Designing a Minibinder for a YqcC Family Protein

The target is a YqcC family protein from Pseudomonadaceae, or possibly one domain of it.

Target sequence: MAQALIDLERELRALQMWTVEPPDARRLASGEPFCVDTLDFEEWLQWVFVPRMSDLIAQRGLLPGAAQLAPMGEQAFVHLGRRQQPLLLLLARIDQLSRQLT

The starting design is a 74-residue minibinder with two helices joined by a loop.

Starting sequence: PDADEIKFNKFVGYFLEFLSDAAKLIKEIRKSKQSEGLKQQTITLILLMAAMFYKLVIEAYKEFPRLEAEKAAQ

In silico complex, binder last:
């Protein structure tokens, strides 16, 4: 899982979808469903999913084995055309790994 | 049904499957031997995934009428 998260960051950077500045602190602070209403999927991957997964891995916590990131990416990244393929494969890999580690 | 409607219905199907699987997983996490704080971190991430998935479903639903209108105008 840790290597898949590293690869996800690299792919998002290659697609120019990895940002330096975080979203507004209010959007990140609560973990409430309303906060995610203001994030695009790539922003959610960078600022919510990757940090929280990394913390769970470091603490040997249970991972969310119900993950469906690949279908979410297919919907969110349709505008990238063929450039989405490496990203979608990584999301599918993360989904598969999350099911094996639960 | 056209290709866009089929894709939307399939996407909704993934969302419903996620919700069913997430409910089962939360029950299993609550039974686990991990600390309550660590369990809550995993459960919170599952709920945040549900919220993000729901947002994408709503966006797909809003886009569907626009695509149909564009096709009808051709």
């Amino acid at each position: 899982m840790a290597q898949a998260l590293i690869d996800l960051e690299r792919e998002l950077r290659a697609l120019q979808m990895w940002t330096v500045e975080p979203p507004d602190a209010r959007r990140l602070a609560s973990g409430e469903p309303f906060c995610v209403d203001t994030l695009d999927f790539e922003e959610w991957l960078q600022w919510v999913f990757v940090p929280r997964m990394s913390d769970l891995i470091a603490q040997r916590g249970l991972l969310p084995g119900a993950a469906q990131l690949a279908p979410m990416g297919e919907q969110a990244f349709v505008h990238l055309g063929r450039r989405q393929q490496p990203l979608l494969l990584l999301l599918a890999r993360i989904d598969q790994l999350s099911r094996q580690l639960t | 049904p056209d290709a866009d409607e089929i894709k939307f219905n399939k996407f909704v199907g993934y969302f419903l499957e996620f919700l069913s699987d997430a409910a089962k997983l939360i029950k299993e996490i609550r039974k686990s031997k991990q600390s309550e704080g660590l369990k809550q971190q995993t459960i919170t991430l599952i709920l945040l995934m549900a919220a993000m998935f729901y947002k994408l479903v709503i966006e797909a639903y809003k886009e569907f009428p626009r695509l149909e209108a564009e096709k009808a105008a051709q």

The target's site includes helical residues such as Phe41, Trp44, Pro71 and Met72, a loop around Leu39, and a longer loop from Arg60 to Gln68. All structures and outcomes here are computational predictions rather than measured results. Each step makes substitutions in the binder and is compared with the parent sequence, the best design up to that point.

1. What do Thr42Trp, Met52Leu and Phe53Thr do together in helix 2? Binder Thr42 hydrogen-bonds to the backbone of target Leu62. Met52 rests on target Phe41, Trp44 and Met72, and Phe53 on target Gln68 and Met72. Result: The calculation strongly disfavors the set and finds no reliable placement for the binder. Crowding at 42 or lost packing at 52 and 53 could be responsible, but their effects cannot be separated.

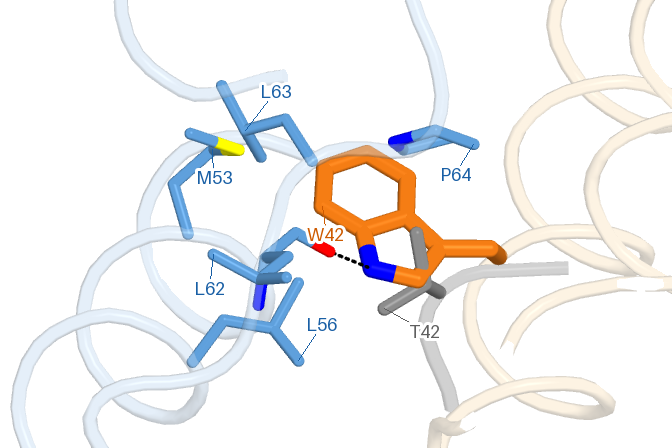
Thr42Trp is shown near target Leu56, Leu62 and Pro64, with the old side chain gray, the new one orange and target residues blue. Throughout, dashed lines are the polar contacts of just the one model drawn; a bond that most other predictions lack is treated as absent in the text.

2. How does Lys55Met fare? This helix 2 lysine lies against target Val36 and Asp37 and hydrogen-bonds to the backbone of target Leu39. Result: It is strongly disfavored, and the binding geometry becomes uncertain. Methionine has a similar reach but lacks the charged amino group, which suggests that the hydrogen bond is an important anchor.

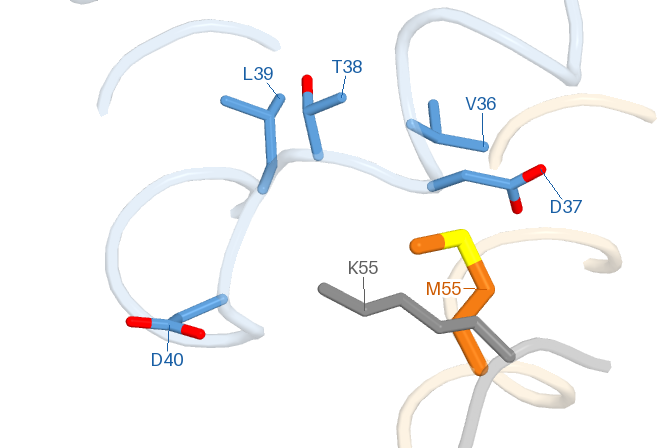
Lys55Met is overlaid on the parent's pose beside target Val36, Asp37 and Leu39.

3. What follows from Thr42Leu, Thr44Asp and Met49Asp in helix 2? Thr42 bonds to target Leu62, Thr44 grazes target Arg52, and Met49 nestles among target Trp44, Pro64 and Ala67. Result: The combination is heavily disfavored, with no dependable model of the complex. Burying a carboxylate in the nonpolar surroundings of position 49 is one plausible cost.

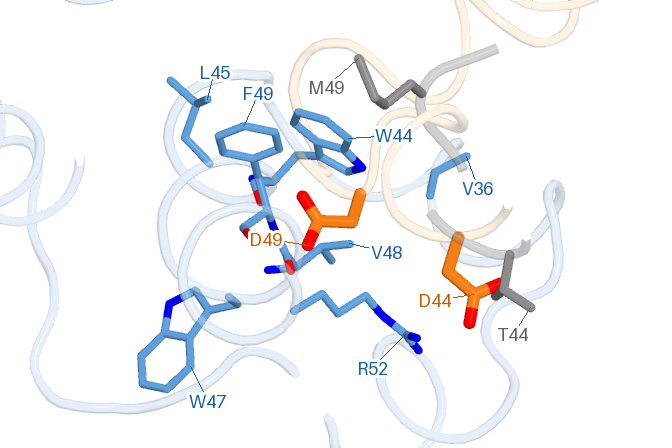
Met49Asp and Thr44Asp are overlaid on the parent's pose near target Trp44, Val48 and Arg52.

4. What about Lys55Leu, which puts a branched side chain where lysine meets target Val36, Asp37 and Leu39? Result: The calculation strongly disfavors it and cannot place the binder with confidence. Like methionine, leucine has no side-chain donor for a backbone carbonyl, so nonpolar bulk alone seems insufficient here.

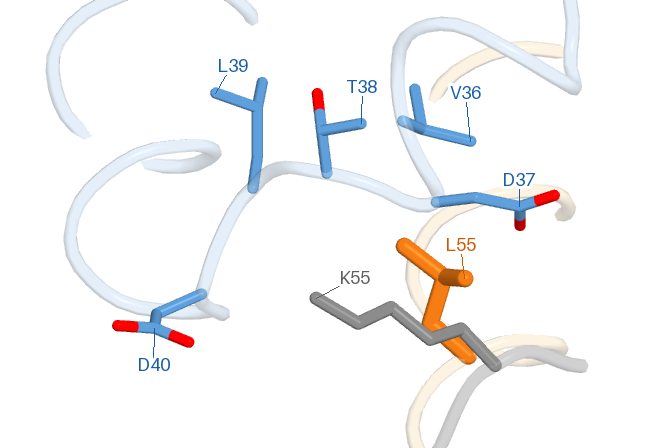
Lys55Leu is overlaid on the parent's pose beside target Val36 through Asp40.

5. What happens when Phe53Ala removes the helix 2 ring that touches target Gln68 and Met72? Result: The substitution is disfavored. Alanine still reaches Met72 but loses Gln68, and binder Glu17 also loses its hydrogen bond to that glutamine. The ring probably fills space and helps hold Gln68 in position.

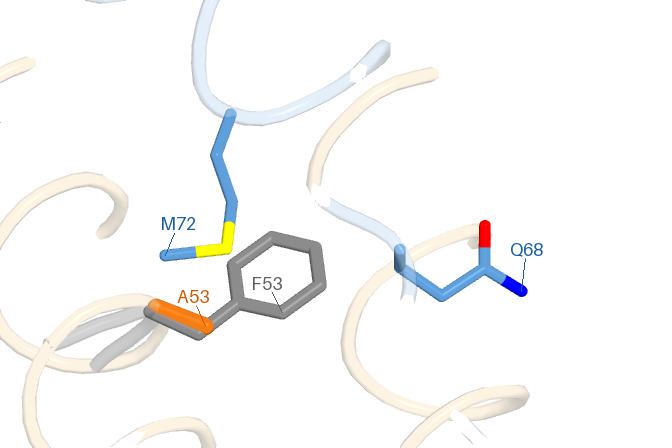
Phe53Ala is shown with target Gln68 and Met72.

6. How do Phe11Thr, Gln34Leu and Leu56Val act together? Phe11 in helix 1 covers target Pro71, Met72 and Gln75. Gln34 in the loop bonds to the backbone of target Arg60, and Leu56 in helix 2 touches target Phe41 and Met72. Result: They are disfavored by a wide margin, leaving no trustworthy arrangement. Smaller side chains at 11 and 56 and the missing amide at 34 may all contribute.

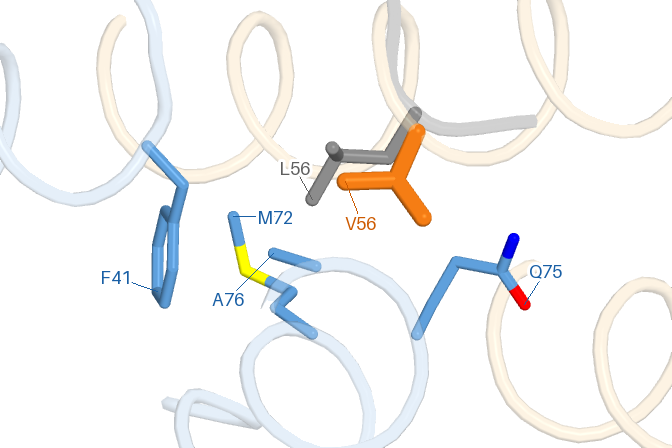
Leu56Val is overlaid on the parent's pose near target Phe41 and Met72.

7. What does Tyr14Lys do where helix 1 leans on target Pro71? Result: The calculation is about indifferent, and the parent sequence keeps tyrosine. Lysine also touches Pro71, so its hydrocarbon stem can probably stand in for the ring.

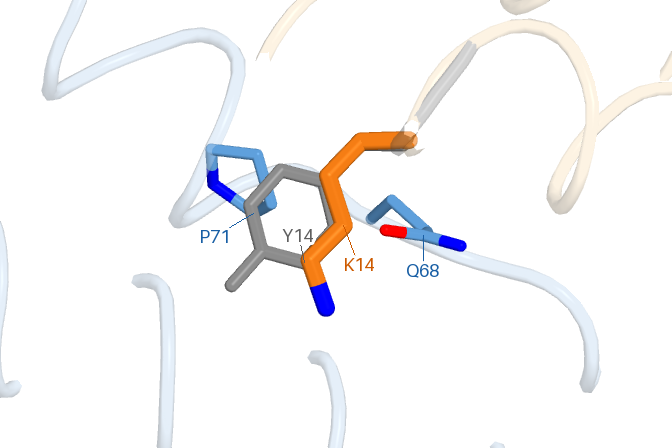
Tyr14Lys is shown with target Gln68 and Pro71.

8. What comes of Phe11Ser, Phe53Arg and Leu56Ile, whose original side chains converge on target Met72 from both helices? Result: This variant is disfavored. Ser11 hydrogen-bonds to target Gln75, Arg53 bonds to the backbone of target Gln68, and Ile56 trades target Phe41 for Gln75. The new polar contacts may not repay the packing lost at 11 and 56, though no single cause is isolated.

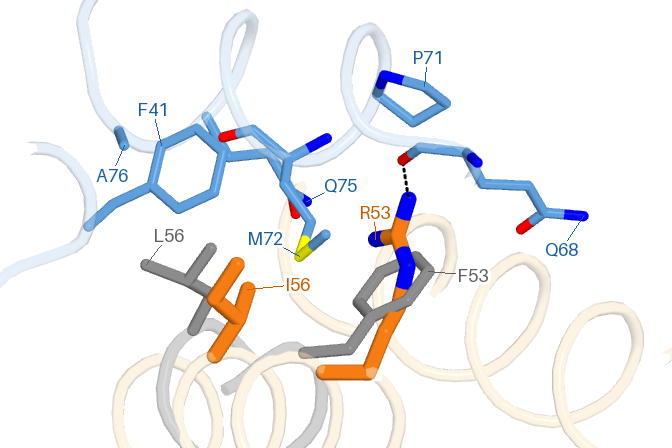
Phe53Arg and Leu56Ile are shown among target Phe41, Gln68, Met72 and Gln75.

9. How does the binder respond to Phe11Glu, Thr42Ile and Lys55Tyr? Phe11 packs around target Met72, while Thr42 and Lys55 bond to the target backbone at Leu62 and Leu39, respectively. Result: The set is strongly disfavored, and no convincing complex emerges. Losing Lys55 could be enough, given steps 2 and 4, although the other changes may add to the cost.

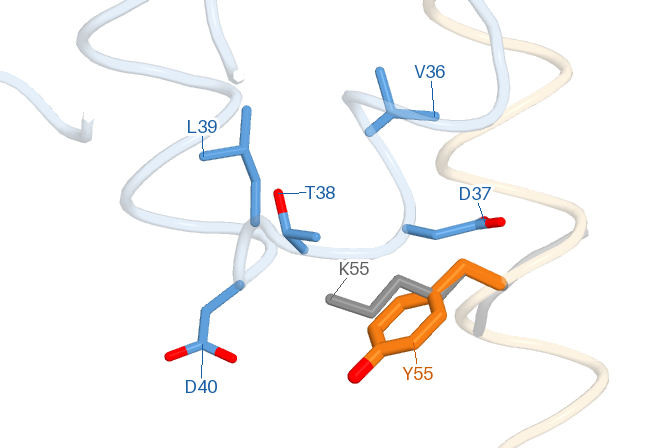
Lys55Tyr is overlaid on the parent's pose near target Val36, Asp37 and Leu39.

10. What is the effect of Phe11Leu, Glu17Tyr and Thr42Trp? Phe11 touches target Pro71, Met72 and Gln75, Glu17 in helix 1 bonds to target Gln68, and Thr42 bonds to target Leu62. Result: The calculation disfavors them. Leu11 keeps only Gln75, and Tyr17 merely brushes Gln68. Trp42 lies against target Leu56, Gly61 and Leu62 without the hydrogen bond, and binder Gln34 loses its bond to target Arg60. The large ring may be pushing the binder away from this target loop.

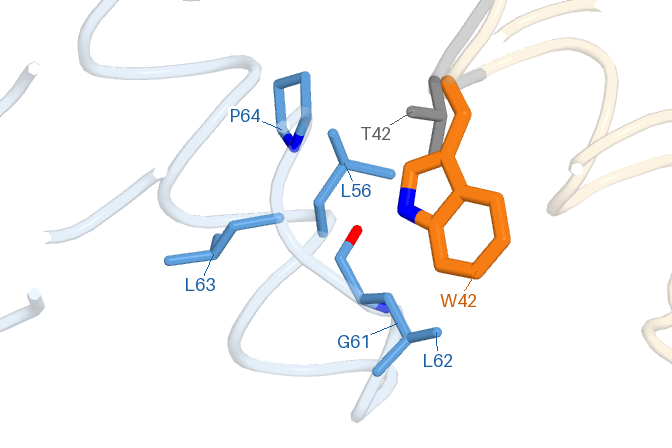
Thr42Trp is shown beside target Leu56, Gly61 and Leu62.

11. What happens with Leu25Asp, at a helix 1 position resting on target Pro64 and Gly65? Result: It is favored by the calculation and enters the parent sequence. Asp25 hydrogen-bonds to the backbone of target Gly65 and Ala66. Elsewhere, binder Phe18 gains contact with target Ala67, while binder Ile29 loses target Leu62. Loops often leave backbone NH groups available, which probably explains why a carboxylate suits this spot.

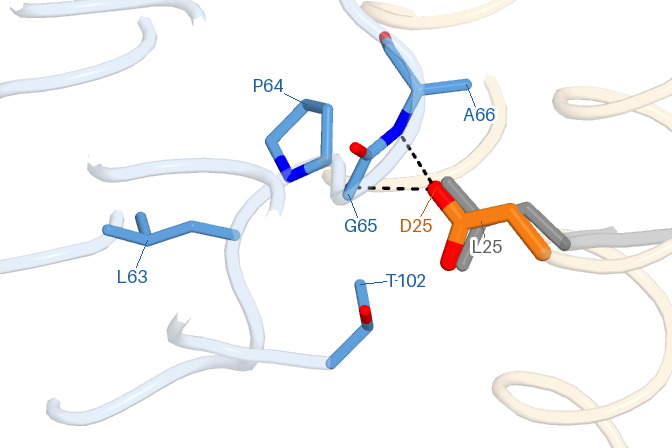
Leu25Asp is shown with target Pro64, Gly65 and Ala66.

12. How does Met49Arg fare, where helix 2 meets target Trp44, Pro64 and Ala67? Result: Arginine is disfavored. It keeps Trp44, reaches target Phe49 and bonds to the backbone of target Ala66, but gives up Pro64 and Ala67. The bond probably does not offset the cost of taking a charge out of water, a reading that also fits the aspartate in step 3.

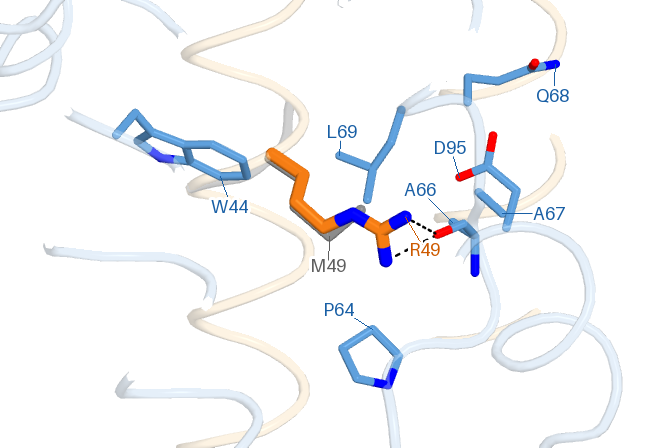
Met49Arg is shown among target Trp44, Pro64, Ala66 and Ala67.

13. What do Asp21Ile, Thr42Lys and Phe53Asp bring? Asp21 in helix 1 touches target Ala66, Thr42 fits against the target loop at Leu62, and Phe53 meets target Gln68 and Met72. Result: The calculation heavily disfavors the trio, and the binder's position is unresolved. New charges at the packed positions 42 and 53 are plausible causes.

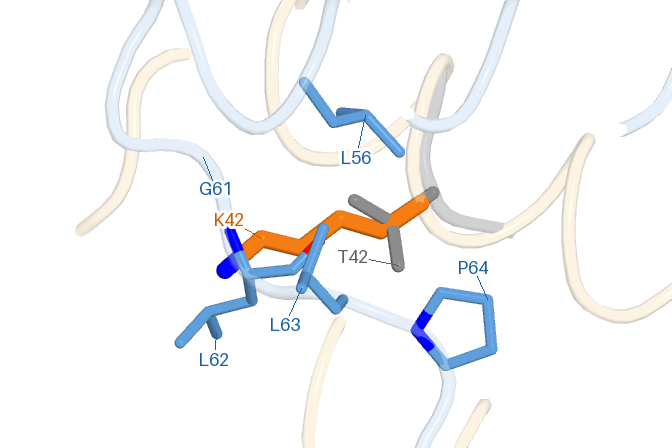
Thr42Lys is overlaid on the parent's pose near target Leu56, Leu62 and Pro64.

14. What does Glu28Arg change, at a helix 1 position with no consistent target contact? Result: The calculation favors it, and it is carried forward. Arg28 hydrogen-bonds to the backbone of target Leu63, and binder Asp25 adds packing against target Ala66. Arginine's length and donor groups likely let it engage a carbonyl that glutamate cannot.

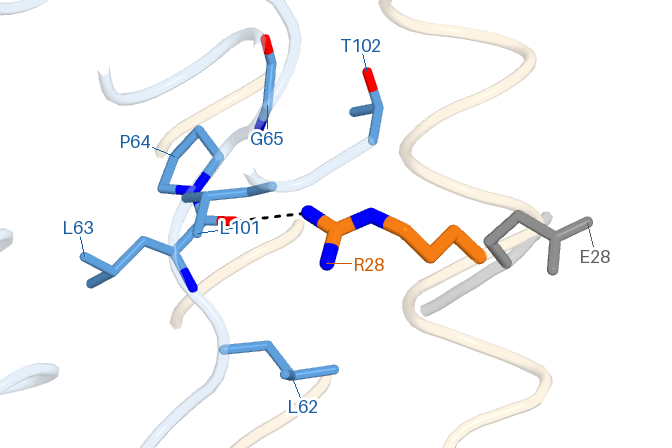
Glu28Arg is shown near target Leu63, Pro64 and Thr102.

15. How do Tyr14Lys, Asp25Glu and Pro65Arg combine? Tyr14 touches target Pro71, Asp25 bonds to target Gly65 and Ala66, and binder Pro65 in helix 2 has no lasting contact. Result: The set is favored, and all three join the parent sequence. Lys14 keeps Pro71, Glu25 keeps only Gly65, and Arg65 stays off the interface. Binder Glu17 loses its bond to target Gln68, and binder Phe18 loses some packing, so the contacts do not explain the gain. Removing proline might steady the helix, but that is not tested alone.

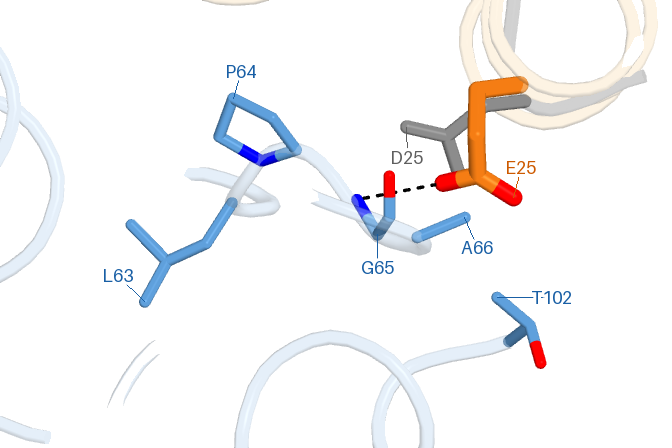
Asp25Glu is shown with target Pro64, Gly65 and Ala66.

16. What follows from Ala3Glu, Lys14Tyr and Ala51Pro? In helix 1, Ala3 makes no regular contact and Lys14 touches target Pro71, while Ala51 in helix 2 skims target Phe34. Result: The variant is disfavored. Glu3 stays clear of the target, Tyr14 keeps Pro71, Pro51 meets target Val36, and binder Glu17 regains its bond to target Gln68. Since tyrosine and lysine are comparable in step 7, the likeliest cost is proline interrupting the helix's backbone hydrogen bonds.

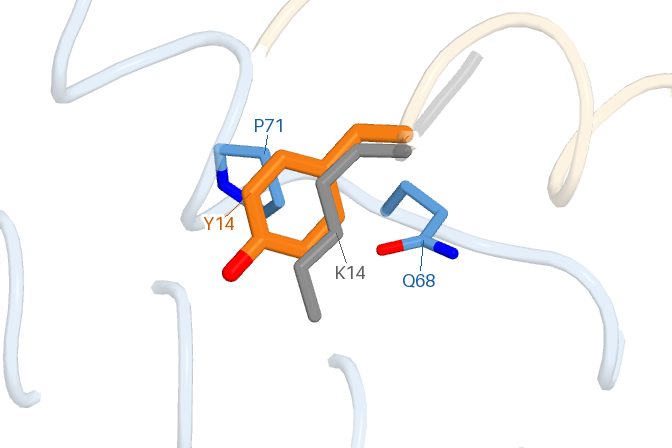
Lys14Tyr is shown beside target Gln68 and Pro71.

17. What happens when Ile46Val shortens a helix 2 side chain lying on target Pro64? Result: The calculation shows no clear preference, so isoleucine stays. Valine still reaches Pro64, which may be all this position requires, although binder Ile29 and Lys55 lose their packing against target Leu62 and Thr38, respectively.

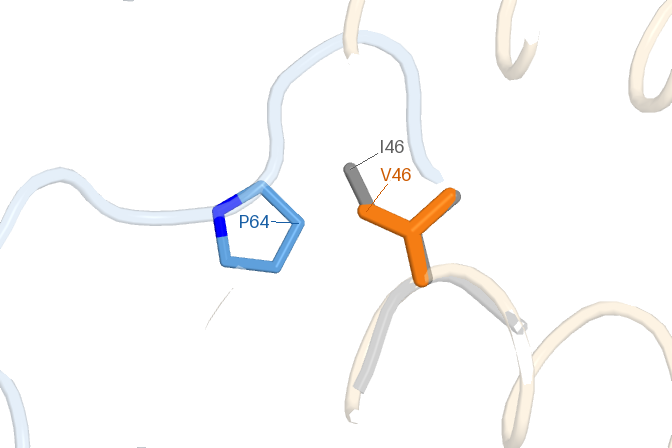
Ile46Val is shown with target Pro64.

18. How do Lys14Arg, Glu17Arg and Leu56Pro fare? Lys14 contacts target Pro71, Glu17 only grazes target Gln68, and Leu56 sits against target Phe41 and Met72. Result: They are strongly disfavored. Arg14 adds a salt bridge to target Glu74, Arg17 finds no steady partner, and Pro56 leaves Phe41 and Met72 for target Gln75. Lost packing and a helix distorted by proline may outweigh the salt bridge, though the substitutions are not separated.

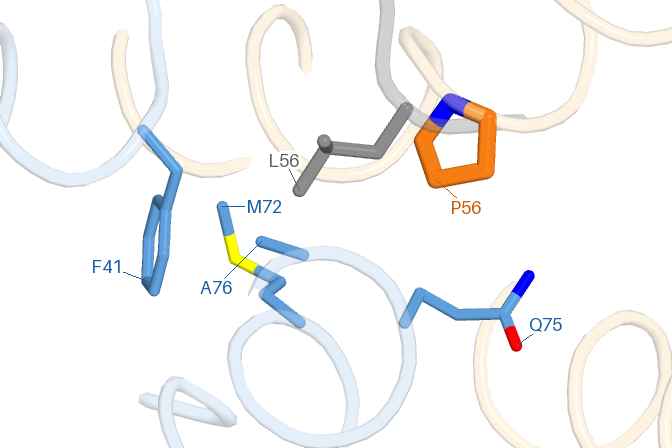
Leu56Pro is shown among target Phe41, Met72 and Gln75.

19. What does Thr42Leu do alone? The threonine bonds to the backbone of target Leu62 and packs along that loop to Pro64. Result: The calculation disfavors it. Leucine keeps the packing and adds target Leu56, but the hydrogen bond disappears, as do those from binder Arg28 to target Leu63 and binder Gln34 to target Arg60. A small hydroxyl-bearing residue appears to let its neighbors approach the loop closely.

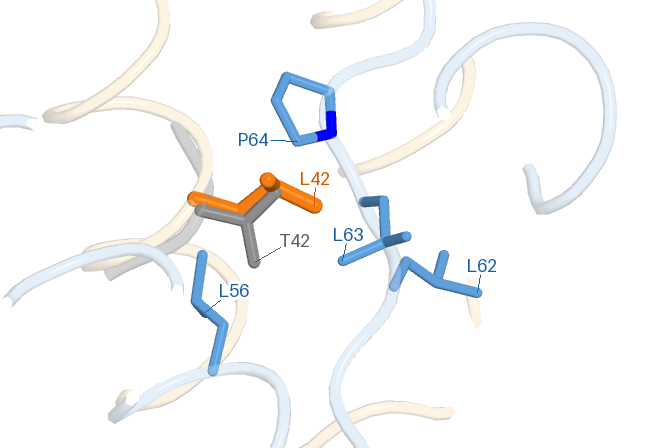
Thr42Leu is shown with target Leu56, Leu62, Leu63 and Pro64.

The best design overall comes from step 15 and carries Tyr14Lys, Leu25Glu, Glu28Arg and Pro65Arg. The calculation strongly favors it over the start and predicts its interface with confidence.

Final sequence: PDADEIKFNKFVGKFLEFLSDAAKEIKRIRKSKQSEGLKQQTITLILLMAAMFYKLVIEAYKEFRRLEAEKAAQ

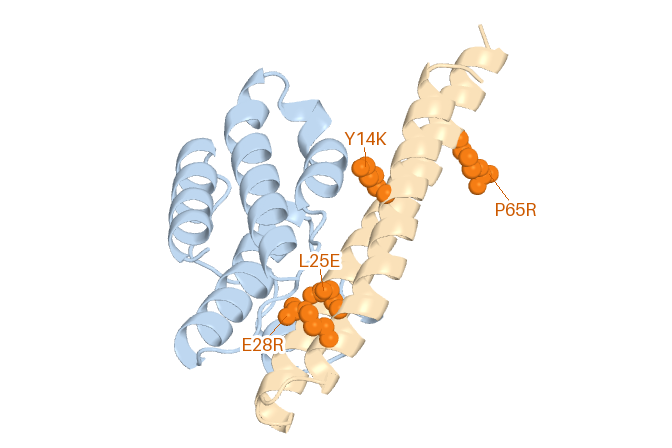
The final complex is shown with the target pale blue, the binder pale orange and the side chains that differ from the start as orange spheres.

Against this target, the predictions favor a nonpolar face on helix 2. Binder Leu45, Leu48, Met49, Met52, Phe53 and Leu56 cover a surface that includes target Phe41, Trp44, Val48, Pro64 and Met72. Single substitutions support methionine over arginine at 49 and phenylalanine over alanine at 53. The case for the others, and for binder Phe11, rests on contacts or combined changes. Position 14 accepts tyrosine or lysine, and 46 accepts isoleucine or valine.

Around that face, the predictions favor side chains that hydrogen-bond to the backbone of the target's loops: lysine at 55 for Leu39, threonine at 42 for Leu62, arginine at 28 for Leu63, a carboxylate at 25 for Gly65 and, less certainly, glutamine at 34 for Arg60. They disfavor nonpolar replacements at 42 and 55, and combinations that put charge at 42 or 53 or proline in the contacting stretch of helix 2. An added polar contact is not expected to strengthen binding when it costs close packing or an existing anchor.